Redesigning a nanobody against an acyl carrier protein

The target is an acyl carrier protein from an unclassified Streptomyces: MTETQDTHHLTAAELRPLIRKVWEEVLQYGDFTDDDRFFSLPGGNSLTAVQVMVVLGRETGSKLPMRLIIRHKSVAELAAAIAEQAGR

The starting nanobody, numbered sequentially along its chain, is: QVQLQESGGGLVQAGGSLRLSCAKSGRTILSSLMGWFRQAPGKEREFVAAIHLIVGTTNYADSVKGRFTILRDKGMNTAYLQMNSLEPEDTAVYYCAARAGLRFRESSVDFWGQGTQVTVSS

This is the structural model for those sequences.
Amino acid sequence: MTETQDTHHLTAAELRPLIRKVWEEVLQYGDFTDDDRFFSLPGGNSLTAVQVMVVLGRETGSKLPMRLIIRHKSVAELAAAIAEQAGR
Amino acid sequence: QVQLQESGGGLVQAGGSLRLSCAKSGRTILSSLMGWFRQAPGKEREFVAAIHLIVGTTNYADSVKGRFTILRDKGMNTAYLQMNSLEPEDTAVYYCAARAGLRFRESSVDFWGQGTQVTVSS
């Protein structure tokens, strides 16, 4: 594996508060649940999605491609997808 | 950018306690792993303790386990280092540090505080 992939990673449960905090900071909007979809929130669009995935990648030490948030649109879904990717 | 504001150092007698504080300003999510390193005169800088401000996981250097406790505030932008049972060997400049990621690695600190002197007299 490349040294850009960190085998020490957060569980999906640990990722939820991190993802929530990143979304809140990028969107400057916090009135949502873990099941709300990013692209339906105020400010949720492709530009802010890129910002979210860049910040999450840095904060988790992982490569996080844009397709993850496109396919996994809620905090809960994205957390599970990120946790599964790091487990490979 | 992230800026780190430290406080809480000073002079204390052996066996005493101090609490260090380090507040992150700017975008609060960036570099959410926070902690302290320390450097005594003539020695290399060494890791003391870390906490992830969002997740809450902690780790400690062996030399401080059981005596120091690292804590975070509810706002997730400030870390505290409660230092109990201080010994003269704890005398050092303590530097708050922050980075992105899950663990501090050698040469991988994103932001350093200015440092605060802790002096433990016998």

All structures and binding outcomes here come from computation, not from measurement.

If we swap in L30V in the binder's CDR1 loop and L102M in CDR3, does it hold the target any differently? Not really: predicted binding is about the same, so the starting sequence remains the working design. L30 rests against target V55, whereas the shorter valine only grazes target E59. Methionine keeps L102's contact with target L10 but loses H8. Binder I29 gains a backbone hydrogen bond to target E25, which may offset these losses.

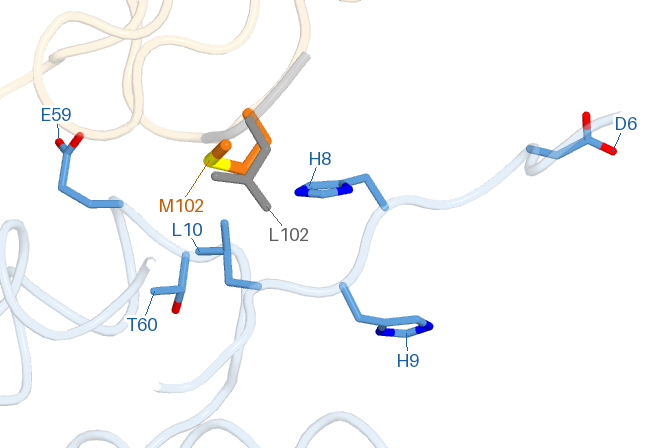
L102M is shown with the old side chain in gray, the new one in orange, and target residues, including H8, L10 and T60, in blue. Throughout, dashed lines are the polar contacts of just the one model drawn; the discussion ignores those that don't recur across predictions.

True or false: G101K, in CDR3, would cost the binder some binding. True, and the predicted loss is large. The glycine's backbone hydrogen-bonds to the backbone of target R58, while the lysine variant has no reliable placement on the target. Such a close approach may depend on glycine's flexibility and lack of a side chain.

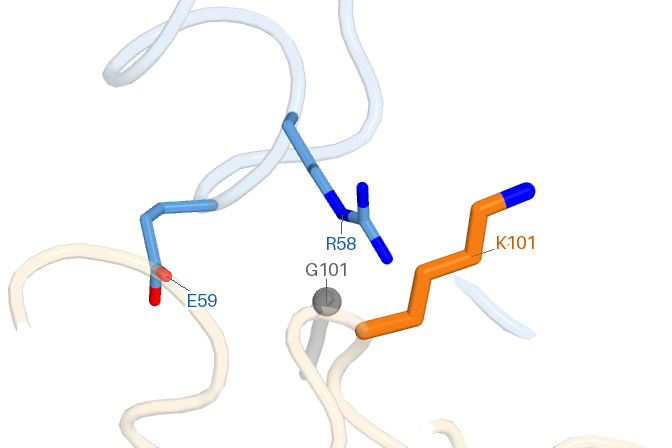
G101K is shown beside target R58 and E59.

Is A100V, next door in CDR3, predicted to improve on the working design? No, it is a long way backward. Alanine nestles against target R58 and E59, and with valine the complex cannot be modelled confidently. Valine branches right next to the backbone, a shape that may fit poorly here.

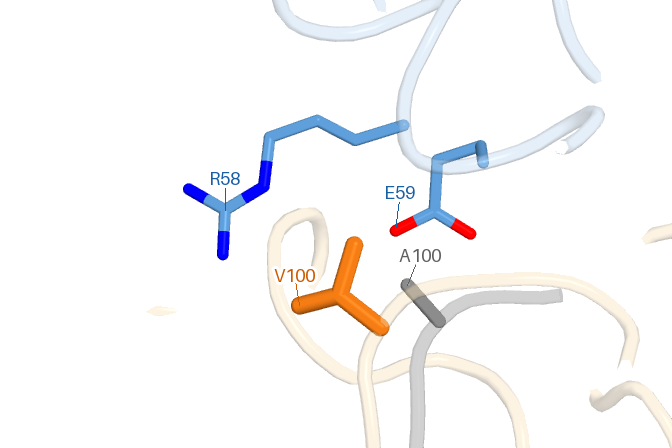
A100V appears with target R58 and E59.

Does putting S32R into CDR1 change the binder's hold? Yes, its predicted hold weakens. S32 makes a backbone hydrogen bond to target E59. Arginine might seem a natural partner for that glutamate, but the variant settles into no convincing position, perhaps because the long side chain crowds a spot that suits serine.

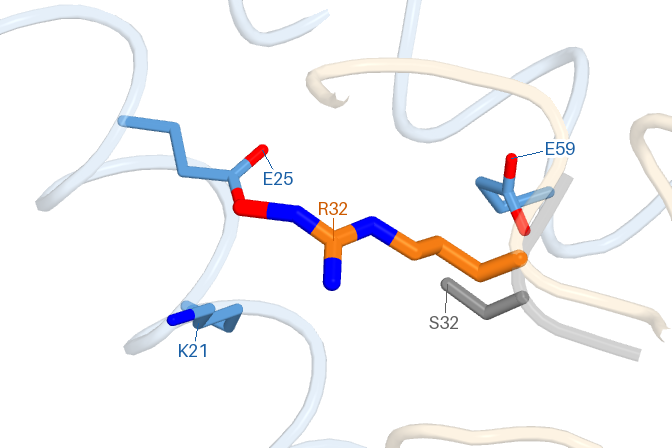
S32R is drawn with target K21, E25 and E59.

True or false: I29V in CDR1, together with R99Y in CDR3, would weaken binding. True, the model expects a loss. I29 lies against target K21, V22, E25 and V55, while R99 has no lasting contact. Trimming the isoleucine could loosen its fit against these helices, but the variant's placement is uncertain and either replacement could be responsible.

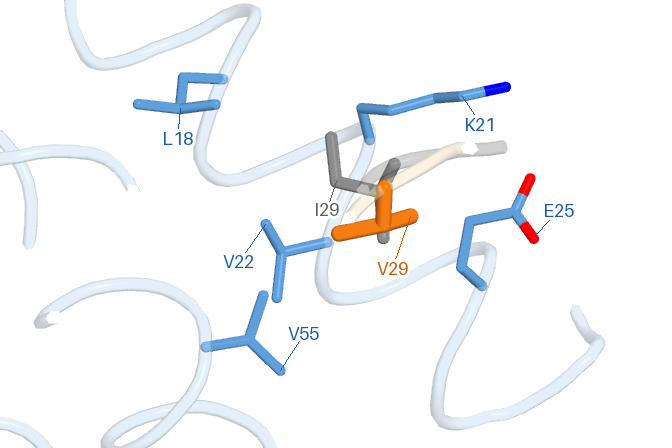
I29V is shown among target L18, K21, V22, E25 and V55.

Would I54M in CDR2, with R105Y in CDR3, be an improvement? No, the pair is predicted to be worse. I54 sits against target P17, L18 and K21, and R105 just brushes target D6. No dependable contacts emerge for the variant. Flexible methionine may fill the helical patch less neatly, or losing a positive charge near the aspartate may matter.

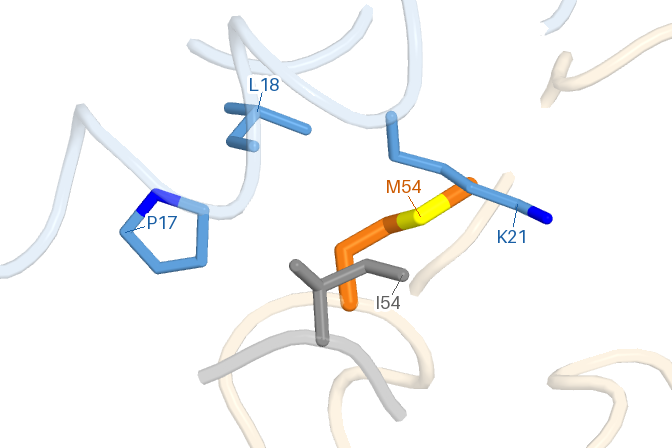
I54M appears beside target P17, L18 and K21.

If we bring both I54L and V55R into CDR2, does the binder hold on differently? Yes, its computed hold is far weaker, with no clear bound arrangement. Binder I54 and V55 normally cover a largely nonpolar stretch of the target, the former on P17, L18 and K21, the latter on L10 and E14. Reshaping one and giving the other a long, charged side chain plausibly spoils that fit.

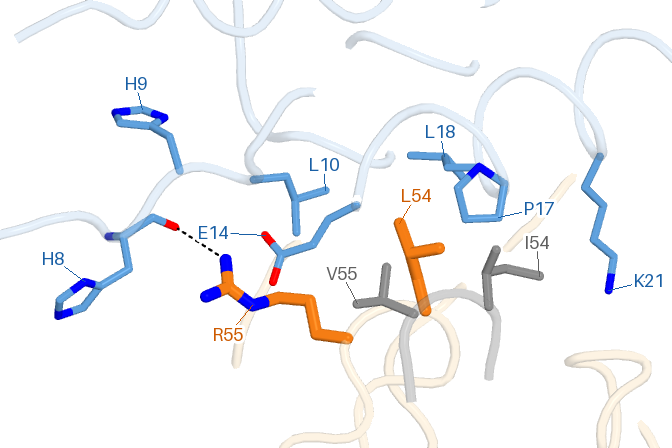
I54L and V55R are shown with target residues including L10, E14, P17, L18 and K21.

True or false: pairing A100P with G101N in CDR3 would cost binding. True, predicted binding falls. The original residues pack against target R58 and E59 and hydrogen-bond to the R58 backbone, while the variant cannot be placed with confidence. Both replacements restrict the shapes the loop can take, and this step cannot separate their effects.

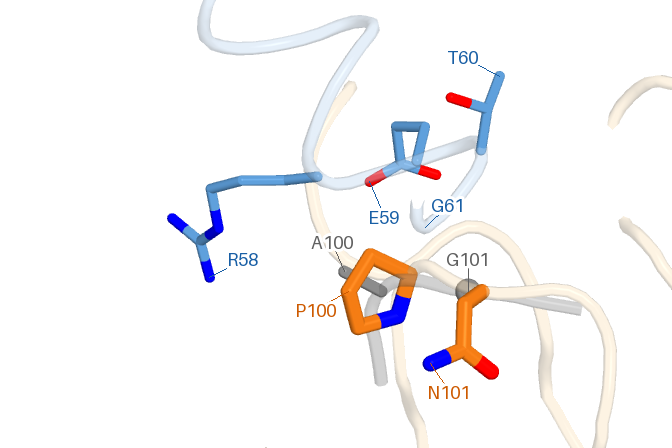
A100P and G101N are drawn alongside target R58, E59, T60 and G61.

Are I29E in CDR1 and G101R in CDR3 expected to beat the working design? No, they fare far worse and yield no trustworthy complex. Glutamate puts a negative charge where I29 meets target V22, V55 and the acidic E25. Arginine adds bulk where G101 bonds to target R58, along with a like charge. Either could hurt, and the latter echoes G101K.

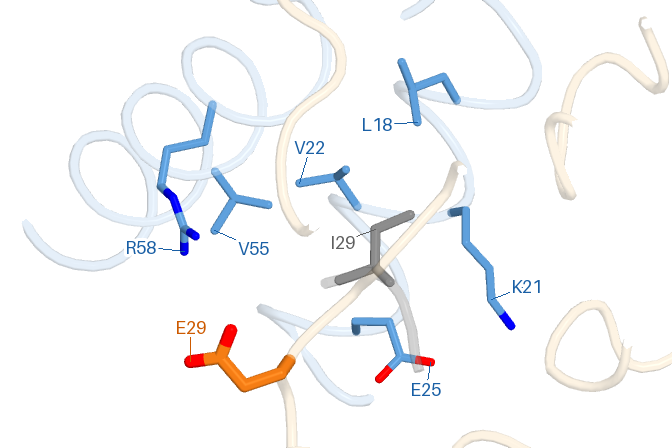
I29E, laid onto the earlier design's pose, is shown with target residues including K21, V22, E25 and V55.

With L30Y in CDR1 and A100K in CDR3, does the binder's grip change? Yes, the predicted grip is much weaker. L30 leans on target V55 and A100 on target R58 and E59, but where their successors would sit is unclear. Both are bulkier, and lysine may be repelled by R58 even with E59 nearby.

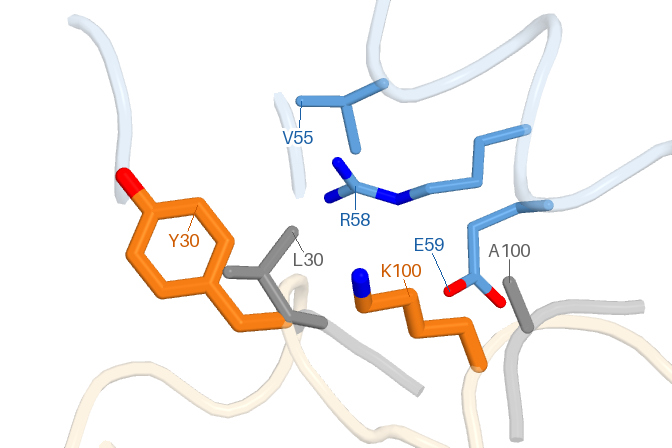
L30Y and A100K appear with target V55, R58 and E59.

True or false: A100M plus L102Y, both in CDR3, would sacrifice binding. True, and by a wide predicted margin. A100 tucks against target R58 and E59, and L102 against target H8 and L10. The variant finds no secure position. Crowding is a reasonable guess, since both side chains grow, though neither can be blamed individually.

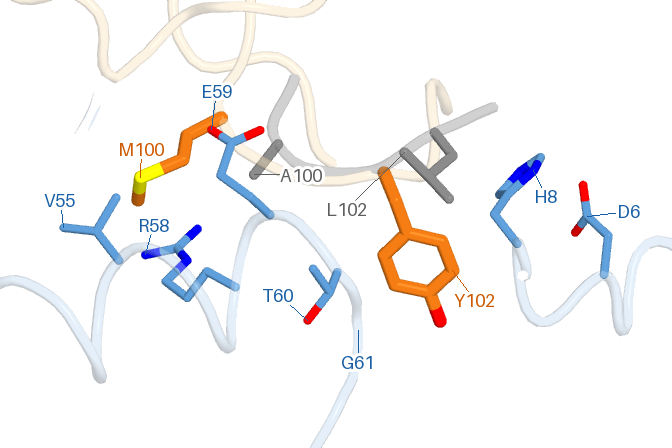
A100M and L102Y are shown with target residues including D6, H8, R58 and E59.

Is I29F, in CDR1, predicted to be an improvement? No, it is roughly equal, and the working design keeps isoleucine. Phenylalanine retains the packing on target E25 and V55 but gives up K21 and V22. This position seems able to accommodate a larger hydrophobic side chain without profiting from it.

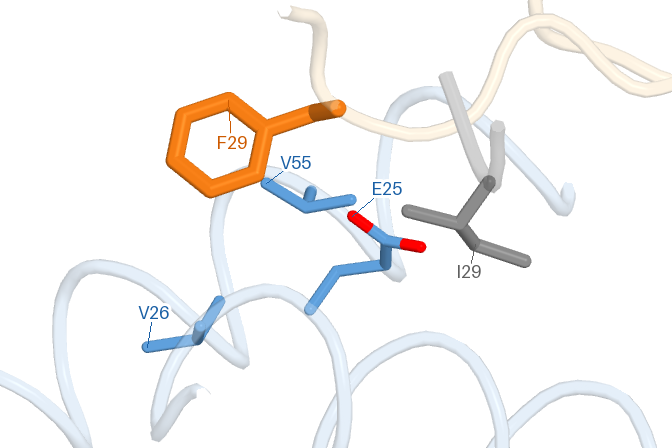
I29F is shown with target E25, V26 and V55, with the old binder laid onto the new pose.

If we make V55R alone in the binder's CDR2, does its hold change? Yes, it is predicted to lose hold. Valine packs against target L10 and E14. Arginine could in principle pair with that glutamate, but no reliable complex emerges, suggesting that nonpolar packing matters more. The loss is smaller than when I54L comes too, so that replacement probably adds a penalty of its own.

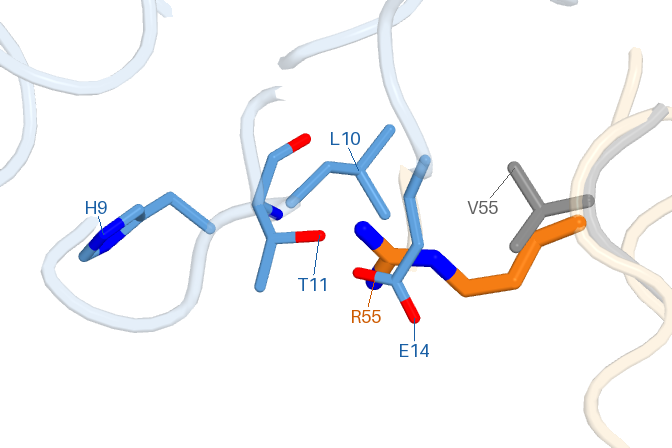
V55R, laid onto the earlier design's pose, appears with target H9, L10, T11 and E14.

True or false: V55L in CDR2, combined with A100P in CDR3, would cost the binder some binding. False: it gains predicted binding, and both replacements enter the working design. Leucine packs on target E14, where valine touches both L10 and E14, and proline keeps alanine's contacts with target R58 and E59. The new contacts come in CDR1. Binder L30 now reaches target V22 and E59, and S32 adds a hydrogen bond to E59, although I29 lets go of target K21.

Proline may steady CDR3 in a suitable shape while leucine preserves the nonpolar character of CDR2, but neither can take sole credit. The result does hint that asparagine is the trouble in the earlier pairing of A100P with G101N.

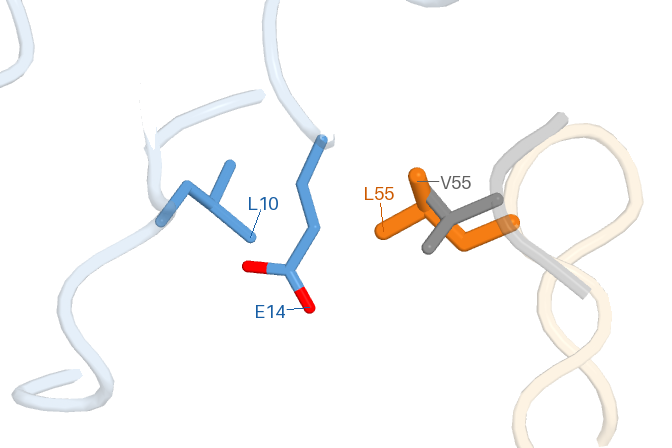
V55L is drawn beside target L10 and E14.

Do G101T and L102I, both in CDR3, improve on this new working design? No, they are predicted to be a major setback. Here G101 lightly touches target R58 and E59, and L102 rests on target L10. The variant has no well-defined position on the target. Both new side chains branch next to the backbone, which may distort the loop just after the proline.

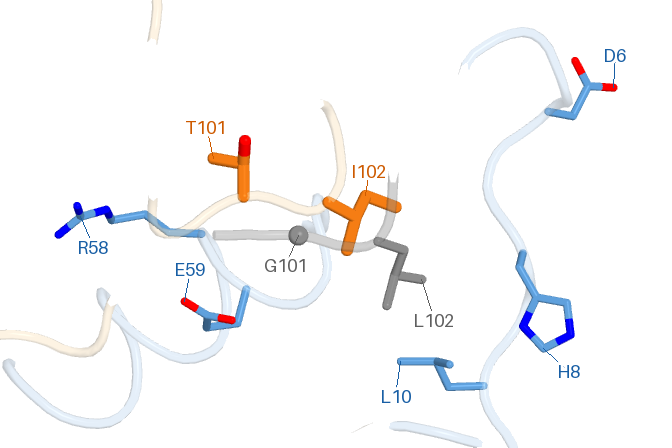
G101T and L102I are shown with target D6, H8, L10, R58 and E59.

If we swap R99Q into CDR3, does the binder hold on any differently? Yes, it is predicted to hold on better, and Q99 joins the working design. Neither arginine nor glutamine makes a steady contact with the target, so direct contacts do not explain the gain. Binder L102 does pick up packing on target T60, which suggests that the shorter, neutral residue lets the loop settle differently.

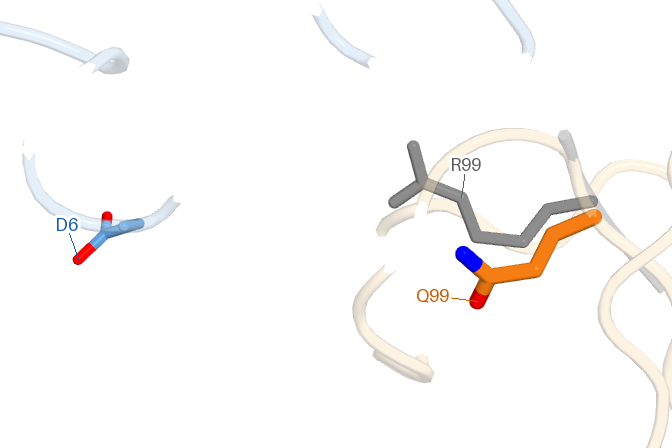
R99Q appears with target D6.

True or false: R27K, in CDR1, would cost binding. False: predicted binding is about the same, and the working design keeps arginine. R27 only skims target Q28, and lysine has no persistent contact. The positive charge is preserved, and so faint a contact probably contributes little.

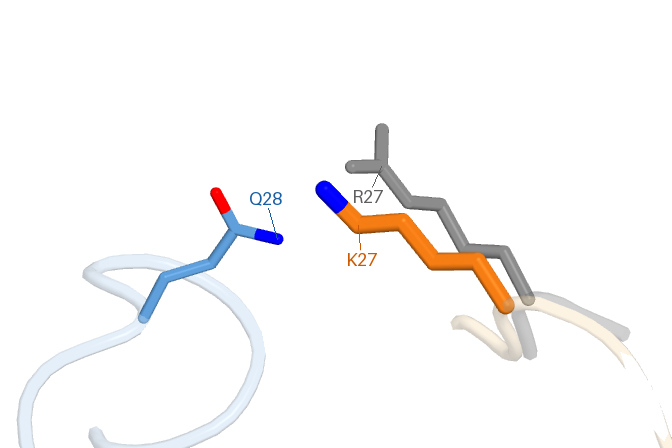
R27K is shown with target Q28.

The best design overall carries V55L, R99Q and A100P. It is predicted to bind far better than the starting nanobody, with moderate confidence in its modelled interface. Its sequence is: QVQLQESGGGLVQAGGSLRLSCAKSGRTILSSLMGWFRQAPGKEREFVAAIHLILGTTNYADSVKGRFTILRDKGMNTAYLQMNSLEPEDTAVYYCAAQPGLRFRESSVDFWGQGTQVTVSS

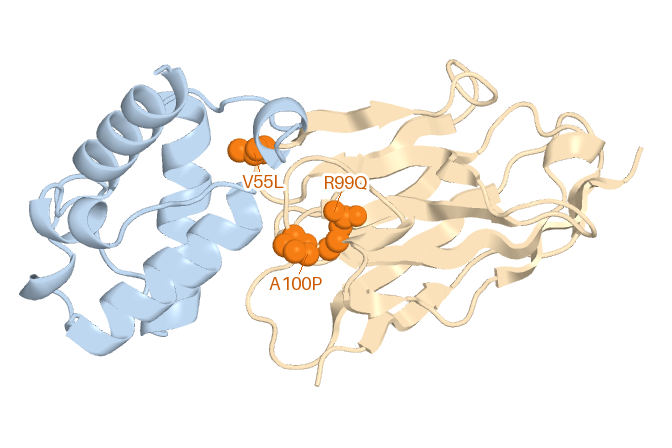
The whole final complex is shown with the target in pale blue, the binder in pale orange, and side chains that differ from the start as orange spheres.

So what does this target want from a binder? The predictions favor hydrophobic side chains against its helices and the adjoining loop. In the final design, binder L30 lies across target K21, V22, E25, V55 and E59, with I29 also on target V55. Binder I54 covers target P17, L18 and K21, L55 meets target L10 and E14, and L102 touches target L10 and T60. Some hydrophobic alternatives are tolerated, namely I29F and the pairing of L30V with L102M, but both variants that replace I54 do worse, each alongside another change.

Around target R58 and E59, the predictions favor compact residues and a close backbone approach. Binder S31 and S32 hydrogen-bond to E59, P100 packs on both residues, and G101 bonds to their backbones. Salt bridges from binder D110 to target R58 and from binder R103 to target D6 complete the interface. The favored choices are serine at 32, proline or alanine at 100 and glycine at 101, with glutamine preferred to arginine at 99 even without a steady contact.

The predictions argue against replacing G101, or putting valine or a long side chain at binder position 100. They also discourage adding a charge simply because an opposite one lies nearby. Every variant that introduces arginine or lysine at binder position 32, 55, 100 or 101 is expected to bind less well, despite a neighboring glutamate on the target.